# Side-chain replacements in a nanobody against a UPF0033 protein

The target was a UPF0033 domain-containing protein from Alphaproteobacteria.

Target sequence: MWNLDLTGLKCPLPTLKARKALNGAPAGKQVRILADDPMAAIDLPHFVAGSKHRLIESGRDGETLWFVIEAGGPPAPIDCPFDAVS

Starting nanobody (numbered sequentially, not by an antibody scheme): QVQLVESGGGLVQAGDSLRLSCAASGRTSSLYAMAWFRQAPGKEREFVAAIDWERGRTYYADSVRGRFTISKDNAKNTVNLRMNSLKSEDTAIYYCAAIRLVRGRSPRRRLLYMYWGQGTQVTVSS

Co-folded model of the target and the binder:
């Protein structure tokens, strides 16, 4: 499991960095993401729902949001632009 | 569970204003945030605006900032989207979304759940 601490970052940075990490992860890899921008509770599930990735579980511990996402595999050999989504 | 019902969509001309509403019902005591998304034909669904329920902070996509205003009515568990200076590129199905923050099996574990409405059509003609 990879761990990605995105606390202290504000929209759109948590979603952009999460997208980069998930798209770079091998298929089936679980990534645990932490964020404290409330917008992450909206952006991350939305990004995952439109992707090959799968949201396993998410929640909040204190003021920190956490997400466990299973990577769907890297993009096809031709890069899909991350910039098309934020 | 939470049910979301959008209303207020329709056909308008460029430059007009329109107000959308989304009413939440069911298990609404744990609302964390509500948001609007939109999806134009042949495009991916995109974020429009959001409001957090506790503090009332608002968030907007750059494409709508300054033209759209999100607001909430806590008593009615309703979120509104006032859309001013509408453009043809605002044509889309607008979806309401809600996030709940609830206790899991453990007292310290809080879980987020996301719910979607069925959408309301907004069409902006020139």
């Amino acid at each position: 499991m990879w761990n990605l601490d995105l606390t202290g970052l504000k929209c759109p940075l948590p979603t952009l960095k999460a997208r980069k990490a998930l798209n770079g992860a091998p298929a089936g890899k679980q990534v645990r993401i932490l964020a404290d921008d409330p917008m992450a509770a909206i952006d991350l599930p939305h990004f995952v729902a439109g992707s090959k990735h799968r949201l396993i579980e998410s929640g909040r511990d204190g003021e920190t949001l956490w997400f466990v996402i299973e990577a769907g595999g890297p993009p096809a050999p031709i890069d899909c632009p991350f910039d098309a989504v934020s | 569970q939470v049910q979301l019902v959008e209303s207020g969509g329709g056909l308008v001309q460029a430059g007009d204003s329109l107000r959308l509403s989304c009413a939440a019902s069911g298990r609404t005591s744990s609302l964390y945030a509500m948001a609007w998304f939109r999806q134009a034909p042949g495009k991916e669904r995109e974020f429009v605006a959001a409001i957090d329920w506790e503090r009332g902070r608002t968030y907007y996509a750059d494409s709508v900032r300054g033209r759209f205003t999100i607001s909430k009515d806590n008593a009615k568990n309703t979120v509104n989207l006032r859309m001013n200076s509408l453009k043809s590129e605002d044509t889309a199905i607008y979806y309401c979304a809600a996030i709940r923050l609830v206790r899991g099996r453990s007292p310290r574990r809080r879980l987020l759940y996301m719910y979607w409405g069925q959408g309301t059509q907004v069409t902006v003609s020139s």

All structures and effects below came from comparing computer predictions, not from measurements.

## 1. A35V + L112I

The predicted effect of A35V + L112I was weaker binding than that of the starting design, the first incumbent. In the binder, CDR1 residue A35 had rested against target I42, while CDR3 residue L112 had paired its backbone with target S58 and lain across S58 and G59. The mutant could not be placed reliably on the target. Either β-branched side chain may have fitted poorly, but their effects could not be separated.

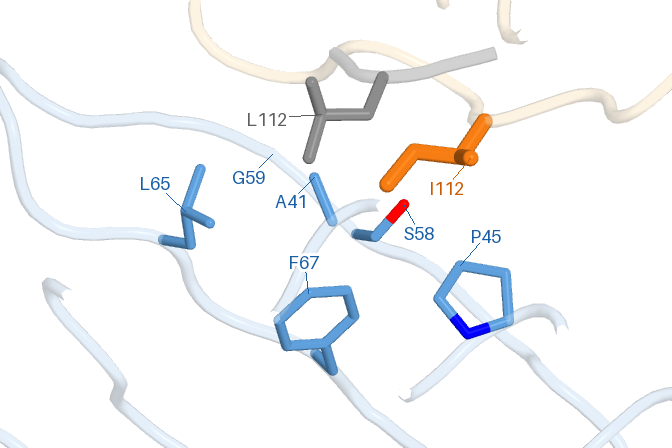
L112I near target S58, G59 and L65, with the old side chain in gray, the new one in orange and target residues in blue. Each close-up shows one of several predicted models, with close polar atoms joined by dashes; the discussion ignores those that don't recur across predictions.

## 2. A33Y

Relative to the incumbent, A33Y was predicted to make the nanobody a poorer binder. The CDR1 alanine had only grazed I42 on the target's helix, and no dependable binding arrangement emerged with tyrosine. The ring may have needed more room than the site offered.

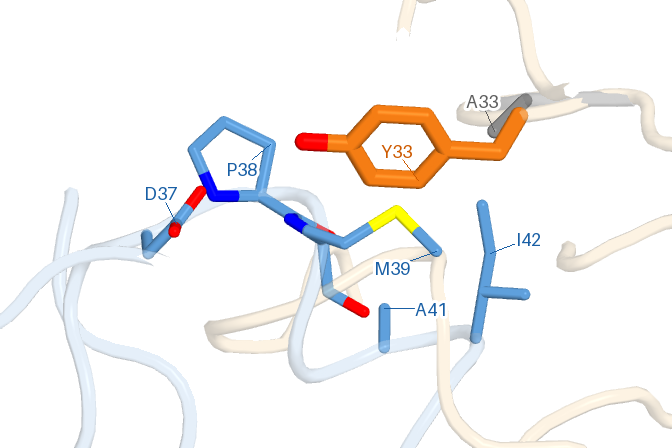
A33Y overlaid on the earlier design's pose, beside target P38, M39, A41 and I42.

## 3. Y59S

The Y59S mutant, set against the incumbent, was a weaker binder in the prediction. Y59, in CDR2, had packed against target M39, a favorable pairing of an aromatic ring with methionine. Serine presumably gave up that packing, although the mutant's position on the target was too uncertain to tell.

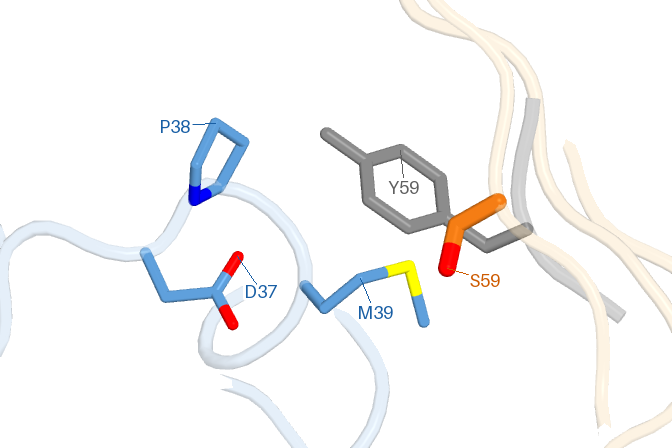
Y59S with target D37, P38 and M39.

## 4. I99T + R110A

The expected effect of I99T + R110A was that binding weakened. In the binder's CDR3, I99 had covered target A41 and I42, and R110 had shared a main-chain hydrogen bond with target R60. No trustworthy complex was obtained. A polar threonine could be a poor match for that nonpolar patch, but neither replacement was tested alone.

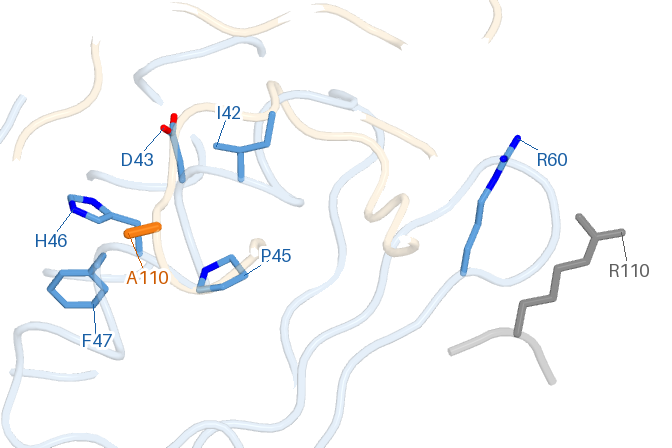
R110A overlaid on the earlier design's pose, with target residues including P45, H46 and R60.

## 5. Y32V

Compared with the incumbent, Y32V gave a poorer predicted binder. The CDR1 tyrosine had leaned on target A41 and R60, and with valine the docking was unresolved. Valine may have been too short to reach those residues. The starting design remained the incumbent.

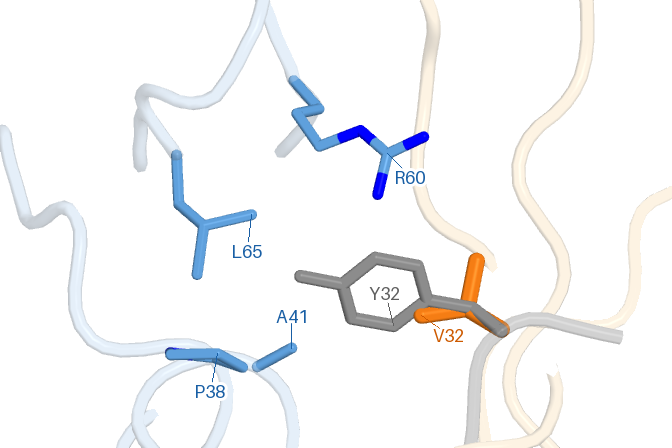
Y32V among target P38, A41, R60 and L65.

## 6. D52W

The D52W mutant was computed to be a far stronger binder than the incumbent. D52, in CDR2, had made no consistent contact, whereas tryptophan packed against target P38, M39 and I42. Elsewhere, binder framework residue W116 settled against target H46, and binder Y32 lost its packing on target A41 and R60.

The broad indole ring probably helped by covering a hydrophobic helix surface to which a short, charged aspartate had little to offer. D52W was carried forward.

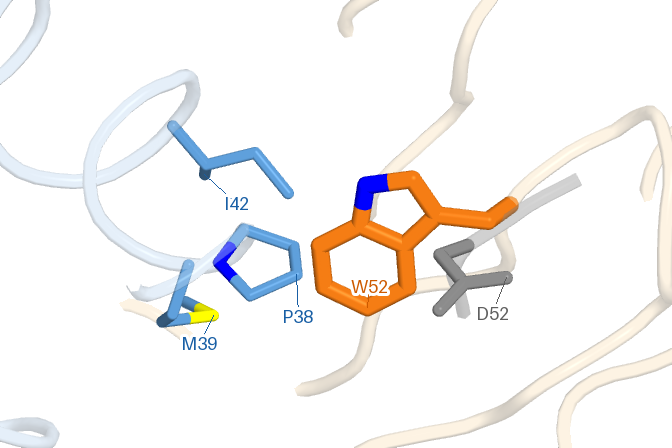
D52W with target P38, M39 and I42.

## 7. L101W + L112S

The predicted effect of L101W + L112S was much weaker binding than the new incumbent's. Binder L101, in CDR3, had lain against target R60, while L112 had hydrogen-bonded through its backbone to target S58 and packed on G59. The mutant had no credible placement. Crowding by tryptophan and loss of nonpolar surface with serine were both plausible causes.

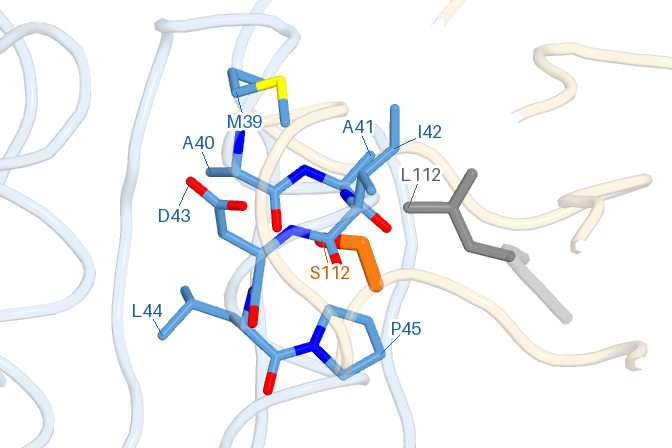
L112S overlaid on the earlier design's pose, with target residues M39 through P45.

## 8. L101D

Relative to the incumbent, L101D was predicted to make the nanobody a far poorer binder. Leucine had packed on target R60, so an acid might have seemed a natural partner, yet no reliable complex resulted. A carboxylate is costly to strip of water, and in this sequence the loop may not have positioned it well enough to repay that cost.

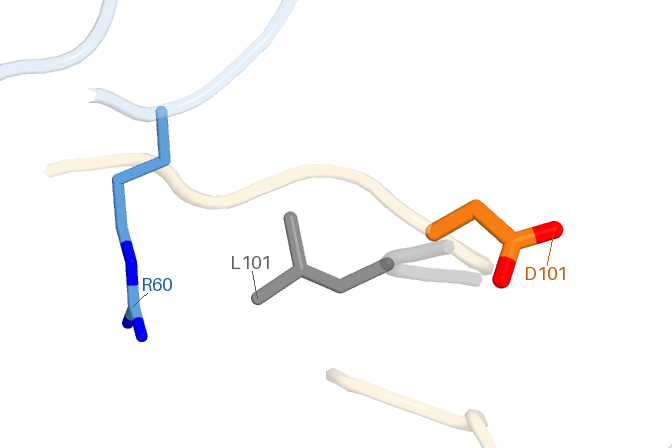
L101D overlaid on the earlier design's pose, next to target R60.

## 9. R108T + L111V

The R108T + L111V mutant, set against the incumbent, was predicted to bind far more weakly. In CDR3, R108 had only brushed target D61, while L111 had packed against E57 and W66 on the target's strands. The mutant's binding geometry was uncertain, so the contacts could not show which replacement mattered more.

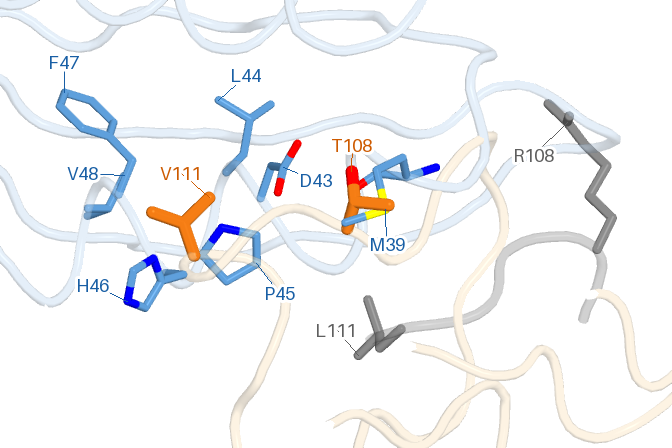
R108T + L111V overlaid on the earlier design's pose, with target residues including D43, P45 and H46.

## 10. Y32F

The expected effect of Y32F was weaker binding. In the incumbent, binder Y32 made only glancing contact with target P38, A41, R60 and L65, and phenylalanine kept a light touch on just A41 and R60. No hydrogen bond to the target had been seen for the missing hydroxyl, so the contacts did not really explain the loss.

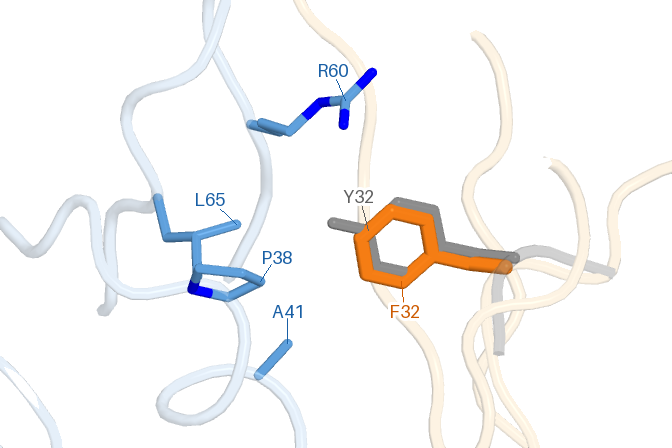
Y32F among target P38, A41, R60 and L65.

## 11. L111V

Against the incumbent, L111V alone produced a poorer modelled binder. Where leucine had packed on target E57 and W66, valine merely skimmed E57, S58 and G59. Binder I99 also lost its packing on target A41, and binder L112 lost part of its hydrogen bonding to target S58.

Leucine's extra reach apparently helped seat CDR3 on the strands. The drop was smaller than in mutant 9, suggesting that R108T had added to the damage there.

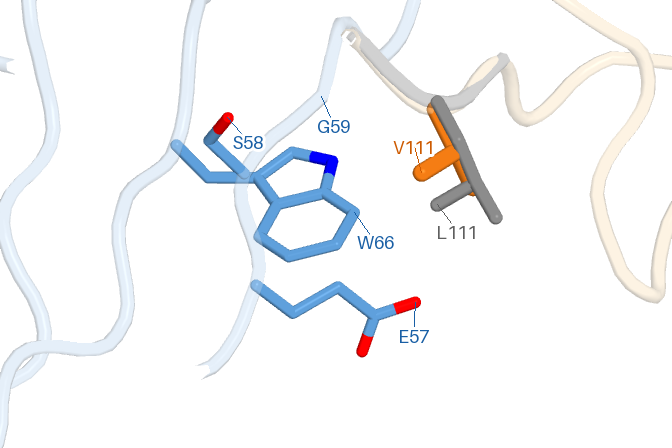
L111V with target E57, S58, G59 and W66.

## 12. R110E

The R110E mutant was computed to be a far weaker binder than the incumbent. Binder R110 had bonded to target R60 backbone to backbone, which glutamate could in principle also do, but the mutant found no well-defined position. The new negative charge may have been unwelcome near a target stretch carrying E57, D61 and E63.

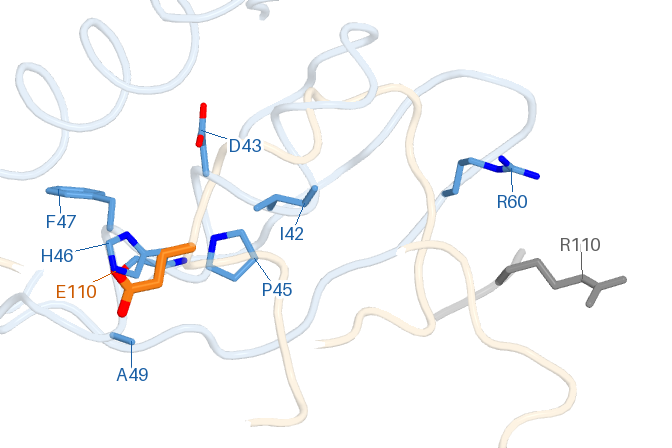
R110E overlaid on the earlier design's pose, with target residues including D43, H46 and R60.

## 13. R110G

The predicted effect of R110G was that binding got stronger. Glycine kept the main-chain hydrogen bond to target R60. Next to it, binder R108 gained a main-chain hydrogen bond with target G62, and binder R109 came to rest on target D61.

The arginine side chain thus appeared dispensable, and glycine's backbone freedom may have let CDR3 follow the target's strand into the adjoining loop. That reading also fitted R110E, if the trouble there was adding an acid rather than removing a base. R110G joined D52W in the incumbent.

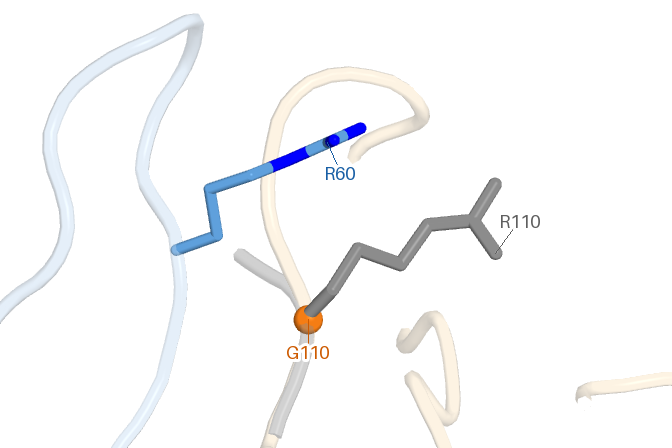
R110G beside target R60.

## 14. Y59L + L111S

Relative to that incumbent, Y59L + L111S was predicted to make a far poorer binder. Binder Y59 had contacted target M39, and L111 had covered target E57 and W66. The mutant could not be docked with any certainty. A small, polar serine at 111 was a reasonable suspect, given the result with valine, but a contribution from Y59L could not be excluded.

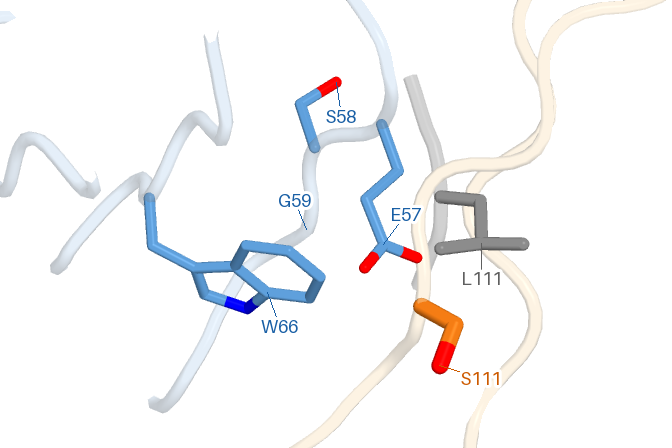
L111S with target E57, S58, G59 and W66.

## 15. Y59A + L101D

The Y59A + L101D mutant, set against the incumbent, was a stronger binder in the prediction. Alanine retained only a trace of tyrosine's contact with target M39. D101, however, packed on target R60 as leucine had and added a salt bridge to it. The backbones of binder P107 and R108 also gained hydrogen bonds to R60, and R108 packed on target D61.

L101D had fared very badly in mutant 8, and shrinking Y59 had hurt in mutant 3, so context seemed to matter. Perhaps G110 now let the loop align the aspartate, while W52 covered target M39 and made the tyrosine less necessary. Neither replacement was isolated in this background, so neither could take the credit. Both were carried forward.

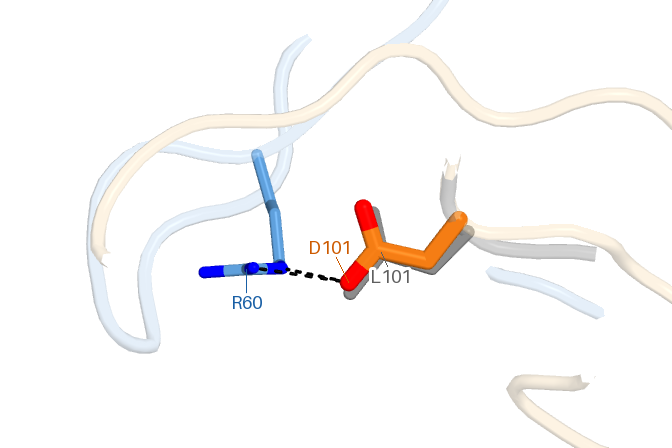
L101D beside target R60.

## 16. W52N

The expected effect of W52N was much weaker binding, and the incumbent was kept. Tryptophan had spanned target P38, M39 and I42, whereas asparagine only grazed P38 and M39. Binder F47 lost its packing on M39 too, and new packing of binder A33 on target I42 did not compensate. Like the original aspartate, asparagine was probably too small and polar for this patch.

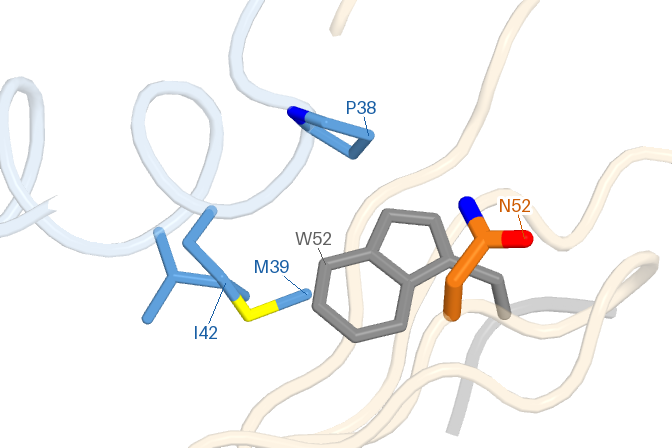
W52N with target P38, M39 and I42.

## What this target wanted from a binder

The best design overall was mutant 15, carrying D52W + Y59A + L101D + R110G. It was predicted to bind far better than the starting nanobody, and its interface was modelled with confidence.

Final sequence: QVQLVESGGGLVQAGDSLRLSCAASGRTSSLYAMAWFRQAPGKEREFVAAIWWERGRTAYADSVRGRFTISKDNAKNTVNLRMNSLKSEDTAIYYCAAIRDVRGRSPRRGLLYMYWGQGTQVTVSS

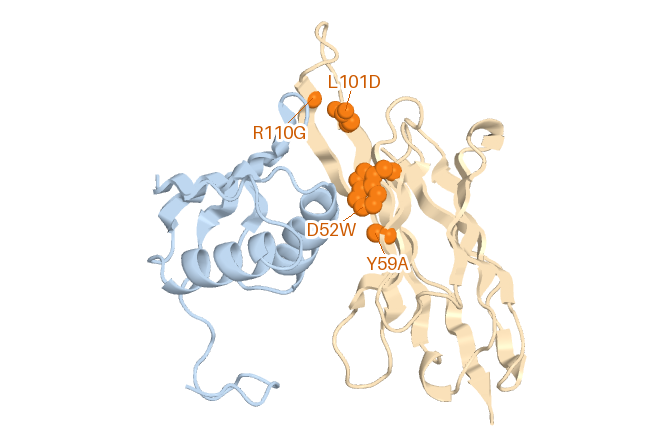
The whole final complex, with the target in pale blue, the binder in pale orange and side chains that differ from the start as orange spheres.

On the target's helical surface, the predictions favored broad nonpolar coverage. The clearest preference was for tryptophan at binder position 52, over target P38, M39 and I42. Binder F37, F47, I99, M114 and W116 completed the cover out to target P45 and H46, although none of these was changed on its own.

Along the target's strand and loop from E57 to G62, the predictions favored a CDR3 that paired backbone to backbone. That meant a flexible glycine at 110 and a leucine at 111 long enough to reach target W66, with L112 retained against S58 and G59. Complementary charges surrounded this pairing, as binder D101 bridged to target R60, binder R108 and R109 to target D61, and binder R55 to target E63. Aspartate at 101 was favored only in the company of G110 and A59.

The predictions argued against small polar residues at binder position 52, a shorter side chain at 111, glutamate at 110, a bulky ring at 33, and exchanging Y32 for valine or phenylalanine. They also suggested that a rejected replacement could deserve another test once its surroundings had changed.